A nanobody against a DUF3006 domain protein from Bacilli

The site on this DUF3006 domain-containing protein poses a mixed chemical problem. Its strands, short helix and loops place aromatic and aliphatic side chains among lysines and acidic residues, so a binder has to cover greasy surface without stranding charges or backbone polar groups away from water.

Target sequence: MKGVLDRFESQQKAVILIEEIQKEWVVPRSILPEGSSKNTWFTIEEQGDTFKIKGIDEKLTKEKAQSSAALLKKLRAKNTGSKFKRKSD

Starting nanobody (VHH): QVQLQESGGGLVAAGGSLRLSCAASGNSSSFYGMGWYRQAPGKERELVASIGNNGETKYADSVKGRFTISRDNAKNTVYLAMASLKPEDTAVYYCAAFDVTVSKNSGRPIIDETYWGQGTQVTVSS

A model of the two together, with the target as the first chain:
Amino acid sequence: MKGVLDRFESQQKAVILIEEIQKEWVVPRSILPEGSSKNTWFTIEEQGDTFKIKGIDEKLTKEKAQSSAALLKKLRAKNTGSKFKRKSD
Amino acid sequence: QVQLQESGGGLVAAGGSLRLSCAASGNSSSFYGMGWYRQAPGKERELVASIGNNGETKYADSVKGRFTISRDNAKNTVYLAMASLKPEDTAVYYCAAFDVTVSKNSGRPIIDETYWGQGTQVTVSS
Repeated sequence: MKGVLDRFESQQKAVILIEEIQKEWVVPRSILPEGSSKNTWFTIEEQGDTFKIKGIDEKLTKEKAQSSAALLKKLRAKNTGSKFKRKSD
Repeated sequence: QVQLQESGGGLVAAGGSLRLSCAASGNSSSFYGMGWYRQAPGKERELVASIGNNGETKYADSVKGRFTISRDNAKNTVYLAMASLKPEDTAVYYCAAFDVTVSKNSGRPIIDETYWGQGTQVTVSS
């Protein structure tokens, strides 16, 4: 399955969003692959009550960044101030 | 299946330098950390140096200031630059890779598996 680095909650913790199962998992920053930042996508393997971050999915990260950039360009062309919303917002 | 392949060992005079390499291959593409251990005859295997995913390093006191561990994330490869070598550095050097799993509830990392290479001999002559 795939997860995305949604946000950092503290100097020591990060939140991974797993949209396929509608869950957020909190992890220590120390277990994140080097080069991880907000909106980095990971390949994740679920193992019962635990999971593994298998690595950065660079293709998906680039695809999602390009899609977000394209949306912002489209919104600027329409001269609207709308922002995307998460379900919890 | 994960495979670790060491290289760069050999015979070197005291005061000399060597650079060990370890390439990881197989189904796993990333590890929580990688490192080097060594075992001299009649001694227990001991940590020499390790490097984590976040770039954090650890060294045994006996090698601080002389050895440097580094990692090429793109190649899943770890290196050990050894300088100012001493006869007491003579050992078989083993590459290790650590895989971890994370608890969904606590977020605690737990070592799931440790993978070992076959070892490379380093011999330092006086």

Numbering is sequential along each chain, not an antibody scheme. Every structure and effect reported here rests on a computed prediction of the interface, not on measurement. Each trial swaps binder residues in the template, the best design so far.

Trial 1. With N53T+V100L+K104R+P109K, predicted binding is greatly reduced, and the variant cannot be placed reliably. In the template, CDR3 residue K104 lies against the target's W25, D49, T50 and F51, forms a salt bridge with E46, and hydrogen bonds to the backbone of G48 and D49. Arginine keeps the charge but may not fit that niche, while P109K puts a charge beside the target's hydrophobic I31. None of the swaps can be blamed individually.

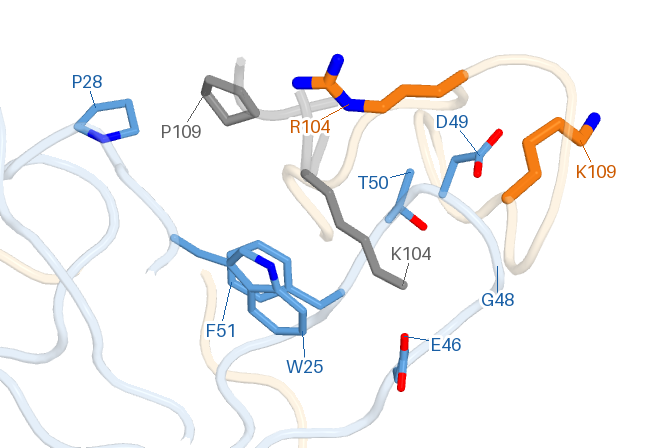
K104R and P109K overlaid on the template's pose, with old side chains in gray, new ones in orange, and target residues including W25, P28, E46 and F51 in blue. The close-ups each come from a single predicted structure, whose polar contacts are dashed; the discussion ignores those that don't recur across predictions.

Trial 2. S29P+N53L+V102E+K104I ranks worse and yields no dependable pose. The template's V102 rests on the target's I31 and F51 and pairs with the F51 backbone. Glutamate would bring charge into that nonpolar contact, and isoleucine at 104 cannot form the salt bridge to the target's E46. Either could contribute, as could the other swaps.

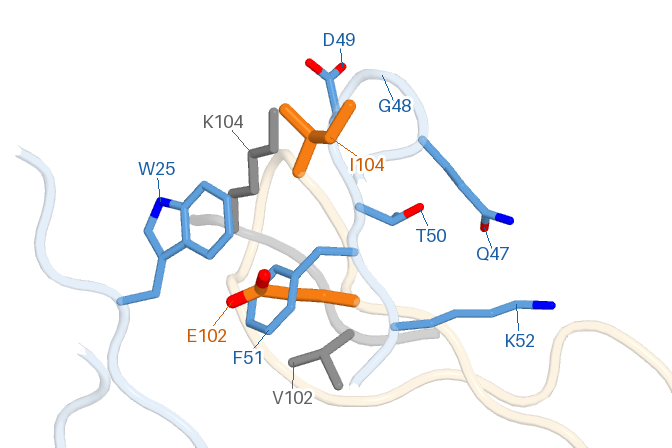
K104I and V102E overlaid on the template's pose, near target W25, D49, F51 and K52.

Trial 3. For T101A+S103G, computed binding goes up, and the variant becomes the template. Alanine gives up threonine's hydrogen bonds to the target's Q47, T50 and F51 but still touches T50. Where S103 only skimmed the surface, G103 makes a backbone hydrogen bond to the target's W25. CDR3 also trades contacts: V102 exchanges the F51 side chain for W25, V100 reaches I31 and N105 bonds to K23, while K104 leaves W25 and P109 leaves I31. The smaller residues may let the loop settle differently.

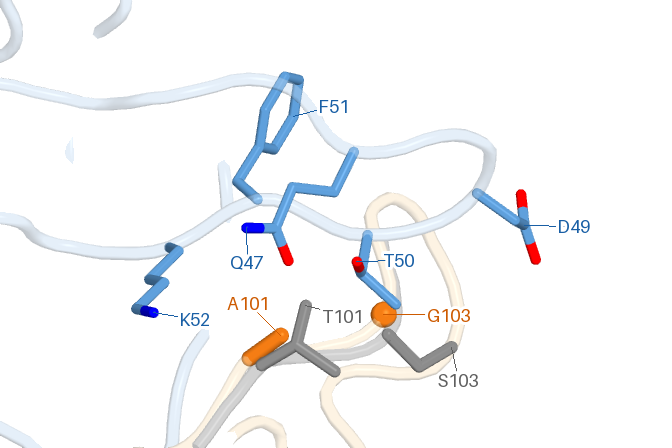
T101A and S103G beside target Q47, D49, T50, F51 and K52.

Trial 4. V102R+I110T ranks far worse, with no trustworthy pose. The template's V102 now nestles among the target's W25, V27 and I31, whereas I110 only grazes T50. A long, charged arginine in that hydrophobic patch is the likelier cause, though it is not tested alone.

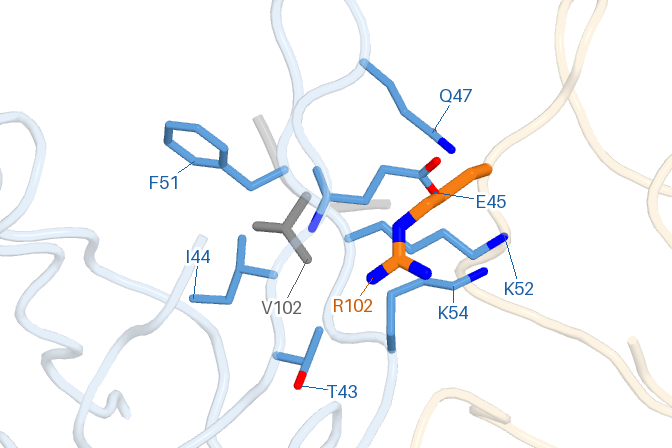
V102R overlaid on the template's pose, near target E45, Q47, F51 and K52.

Trial 5. F31P+G52T+D99E+P109I improves predicted binding, and all four swaps are carried forward. At 109, proline touched the target's P28, and isoleucine covers both P28 and I31. Binder V102 also reaches P28. E99 keeps aspartate's salt bridge to the target's K52, and binder positions 31 and 52 have no lasting target contact before or after. Broader nonpolar coverage is a plausible reason, but the gain belongs to the set.

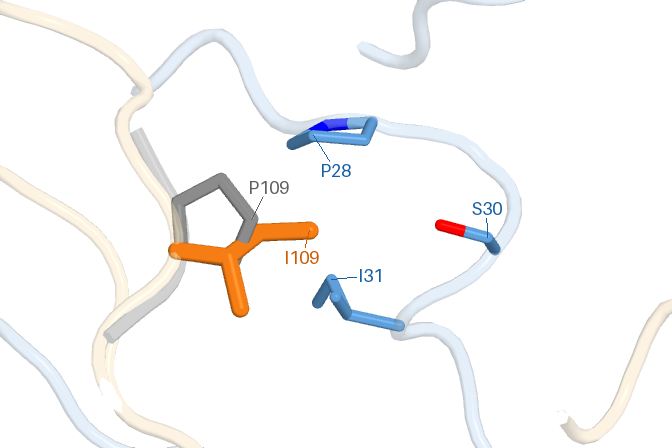
P109I beside target P28, S30 and I31.

Trial 6. Under Y32Q+V102R, computed binding goes down sharply and the pose becomes uncertain. Glutamine removes the CDR1 aromatic ring that lay over the target's S30 and I31, and arginine again replaces the valine in the hydrophobic patch. A second large loss with V102R strengthens the suspicion against it without isolating it.

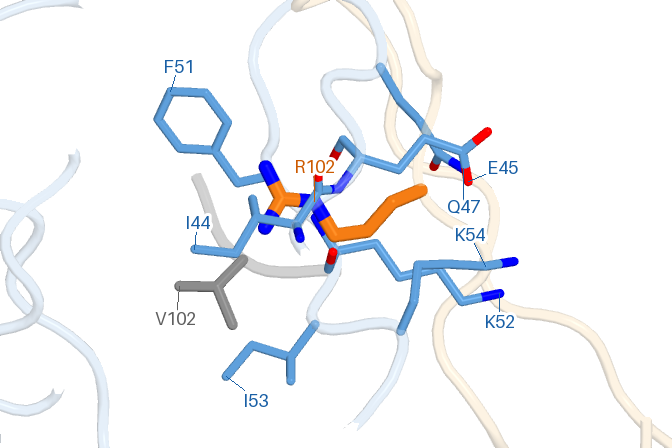
V102R overlaid on the template's pose, near target E45, F51, K52 and I53.

Trial 7. I110S+D112T leaves predicted binding essentially unchanged, so the template stays. Serine loses isoleucine's marginal touch on the target's T50, and threonine replaces aspartate's salt bridge to K52 with a hydrogen bond. That charge pair appears dispensable here, perhaps because the template's E99 also pairs with the same lysine.

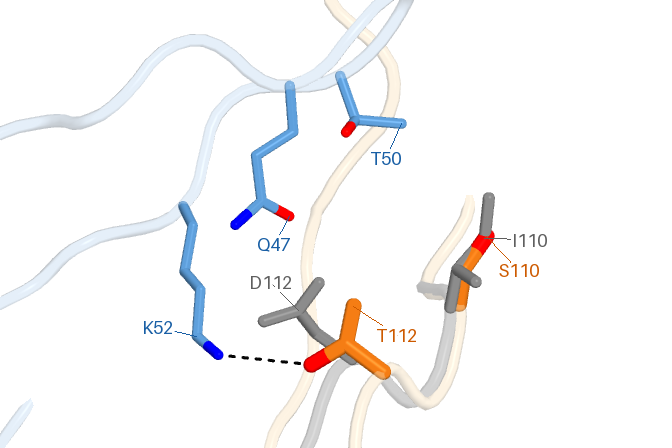
D112T and I110S near target Q47, T50 and K52.

Trial 8. The variant G33I+V100F ranks better and is the new template. F100 sits against the target's I31 as valine did, offering a broader nonpolar face, while position 33 has no steady target contact with either residue. Elsewhere, binder S30 pairs its backbone with the target's K54, binder P31 meets I53, and binder T52 bonds to the backbone of the target's S30. V102 loses P28 and D112 loses its packing against K52. The swaps may help partly by repositioning CDR1 and CDR2.

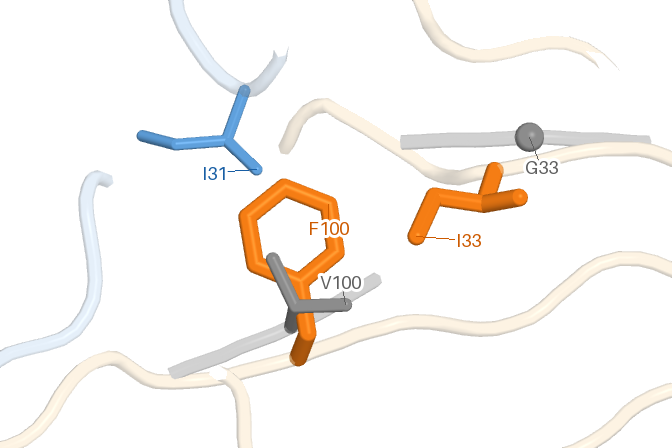
V100F and G33I, shown with target I31.

Trial 9. T52S+V102T greatly reduces predicted binding and leaves no reliable pose. Both swaps are subtle. Serine keeps the hydroxyl but lacks the methyl of binder T52, which both bonded to and leaned on the target's S30. Threonine keeps valine's shape but brings a hydroxyl among the target's W25, V27 and I31. If that swap is responsible, the patch needs nonpolar character as well as the right size.

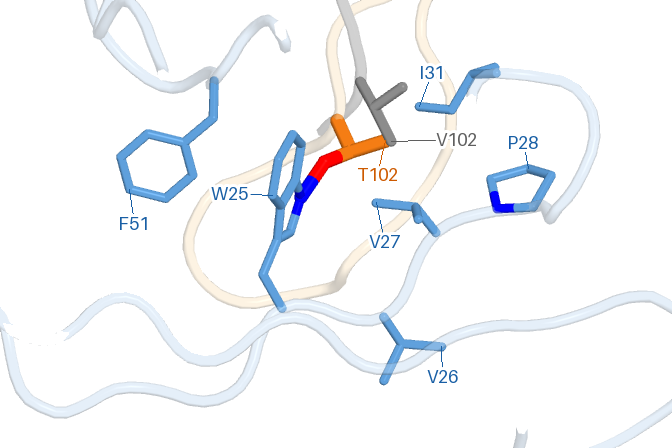
V102T among target W25, V27, P28, I31 and F51.

Trial 10. S29R+N53R+A101V+G107N ranks much worse, and its placement is uncertain. Every swap adds bulk. Arginines replace binder S29 and N53, which bonded to the backbone of the target's K54 and L32 respectively. Valine enlarges the alanine lying against the target's T50 and K52, and asparagine replaces a glycine that brushed V26 and P28. Crowding is plausible but cannot be pinned on one position.

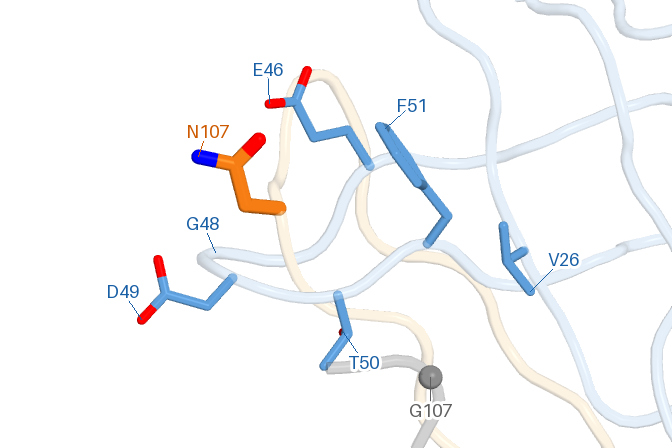
G107N overlaid on the template's pose, with target V26, E46, D49 and F51.

Trial 11. With S30I alone, computed binding holds about level, and the template is kept. The binder's serine made a backbone hydrogen bond with the target's K54, and isoleucine rests against that lysine instead. The exchange looks roughly even.

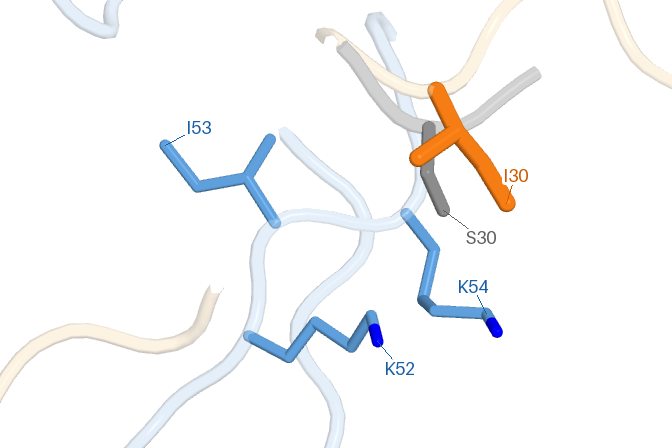
S30I next to target K52, I53 and K54.

Trial 12. N53I+F100W sends computed binding far down, with no credible pose. Isoleucine has no polar side chain to offer where binder N53 bonded to the backbone of the target's L32. Tryptophan may be too large for the space F100 occupies against the target's I31. The trial does not separate these explanations.

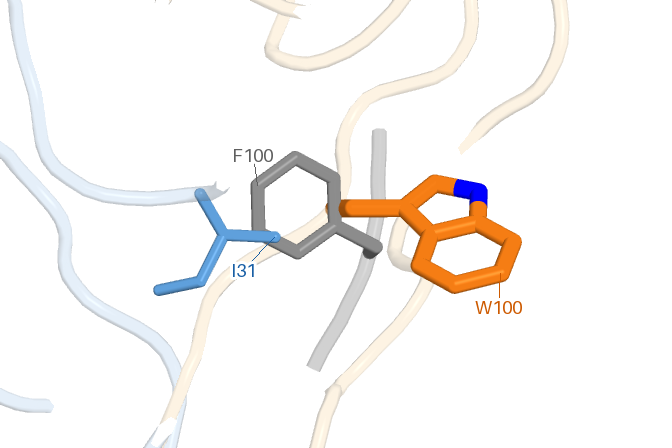
F100W overlaid on the template's pose, beside target I31.

Trial 13. S30W by itself ranks far worse. Tryptophan loses the backbone bond to the target's K54 and makes only glancing contact in return. Binder T52 also loses its bond to the target's S30, although V102 regains P28. Isoleucine gave up the same K54 bond at no clear cost, so the likelier problem is a bulky ring that fails to pack and disturbs neighboring contacts.

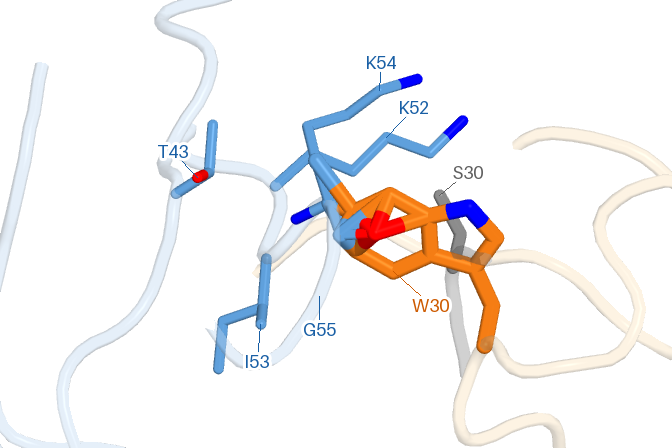
S30W near target T43, K52, I53, K54 and G55.

Trial 14. Predicted binding is improved by the single swap N53D, which enters the template. Asparagine bonded to the backbone of the target's L32, whereas aspartate lies against P33 and bonds to the backbone of E34. Binder N54 takes over L32. In CDR1, S29 and S30 trade bonds to the backbone of the target's K54 for a different hydrogen bond and a packing contact with that lysine, and P31 leaves I53. A carboxylate accepts hydrogen bonds from backbone amides well, which may explain the gain despite the nearby acidic E34.

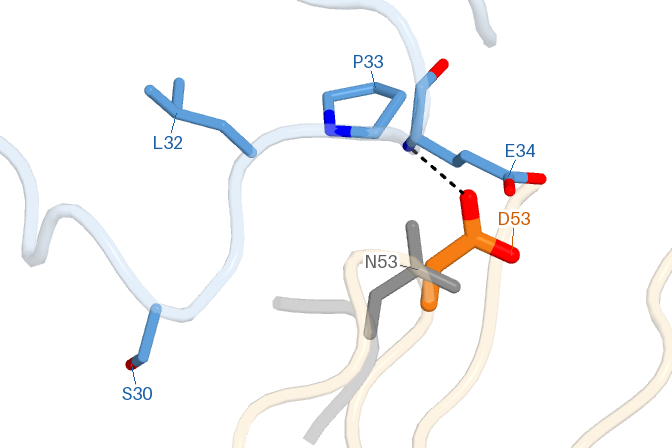
N53D beside target S30, L32, P33 and E34.

Trial 15. S28I+N54Q ranks far below the template. Binder position 28 has no steady target contact either way. N54 bonded to the backbone of the target's R29 and L32, and the longer glutamine keeps only L32. Binder S30 and T52 lose packing contacts, and F100 loses its backbone bond to the target's K52. The extra methylene may upset the fit of CDR2, though an indirect effect of S28I remains possible.

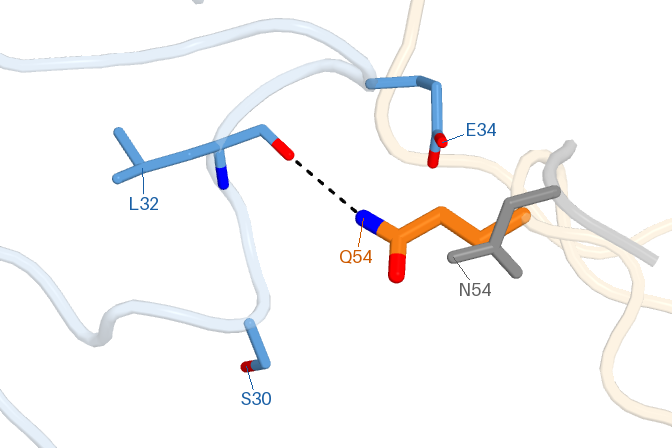
N54Q near target S30, L32 and E34, with the template laid onto the variant's pose.

Trial 16. Predicted binding is much reduced with G103L+D112H. Leucine loses glycine's backbone bond to the target's W25 and only grazes D49 and T50, while histidine loses the salt bridge to K52. CDR3 partly returns to its arrangement before trial 3: V102 moves from W25 to F51, K104 regains W25, and N105 lets go of K23. Since an earlier template tolerated D112T, losing the glycine seems the stronger explanation.

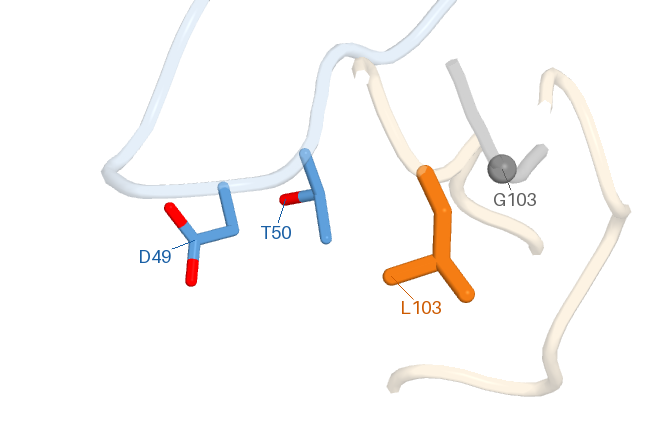
G103L near target D49 and T50.

Trial 17. S29E+D53N ranks worse, and the template stands. Glutamate loses serine's hydrogen bond to the target's K54 and forms no salt bridge in its place. Asparagine keeps only faint contact where aspartate held the target's P33 and E34, and binder N54 loses its bond to L32. This agrees with trial 14, although S29E may share the cost.

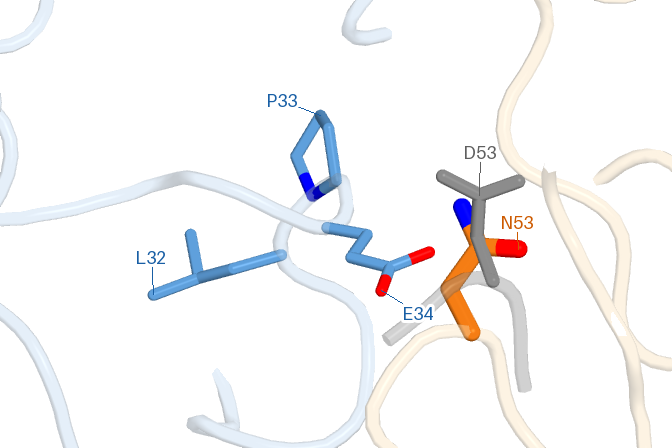
D53N beside target L32, P33 and E34.

The best design is the template from trial 14, carrying F31P+G33I+G52T+N53D+D99E+V100F+T101A+S103G+P109I. It ranks far better than the start, and its interface is predicted with confidence.

Final sequence: QVQLQESGGGLVAAGGSLRLSCAASGNSSSPYIMGWYRQAPGKERELVASITDNGETKYADSVKGRFTISRDNAKNTVYLAMASLKPEDTAVYYCAAFEFAVGKNSGRIIIDETYWGQGTQVTVSS

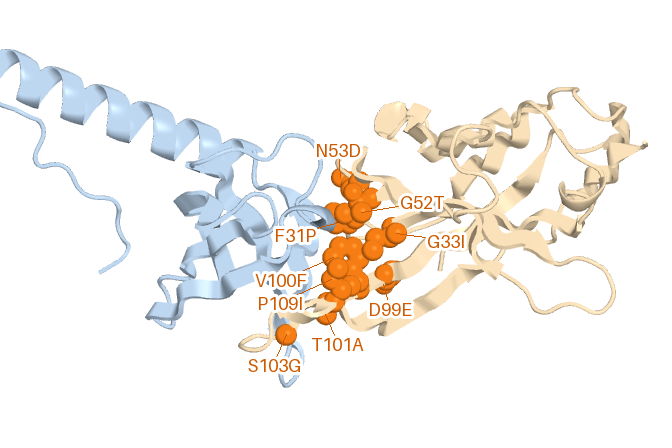
The final complex, with the target in pale blue, the binder in pale orange and side chains that differ from the start as orange spheres.

The predictions favor a CDR3 that covers the target's W25, V27, P28 and I31 with nonpolar side chains: valine at 102, supported by phenylalanine at 100 and isoleucine at 109. They favor small residues at 101 and 103, backbone pairing with the target's F51, and lysine at 104 facing E46. In CDR2, the preferred residues are short and polar: T52 against the target's S30, D53 at the P33 and E34 loop, and N54 on the backbone of R29 and L32. Binder positions 110 and 112 look more forgiving, and 30 accepts isoleucine.

The predictions argue against charged or polar residues at 102, replacing K104, and added bulk at 30, 54 or 103 of the kind tried here. Only the preference for D53 and the penalty for W30 are isolated by single swaps, so the other gains and penalties are inferred from combinations.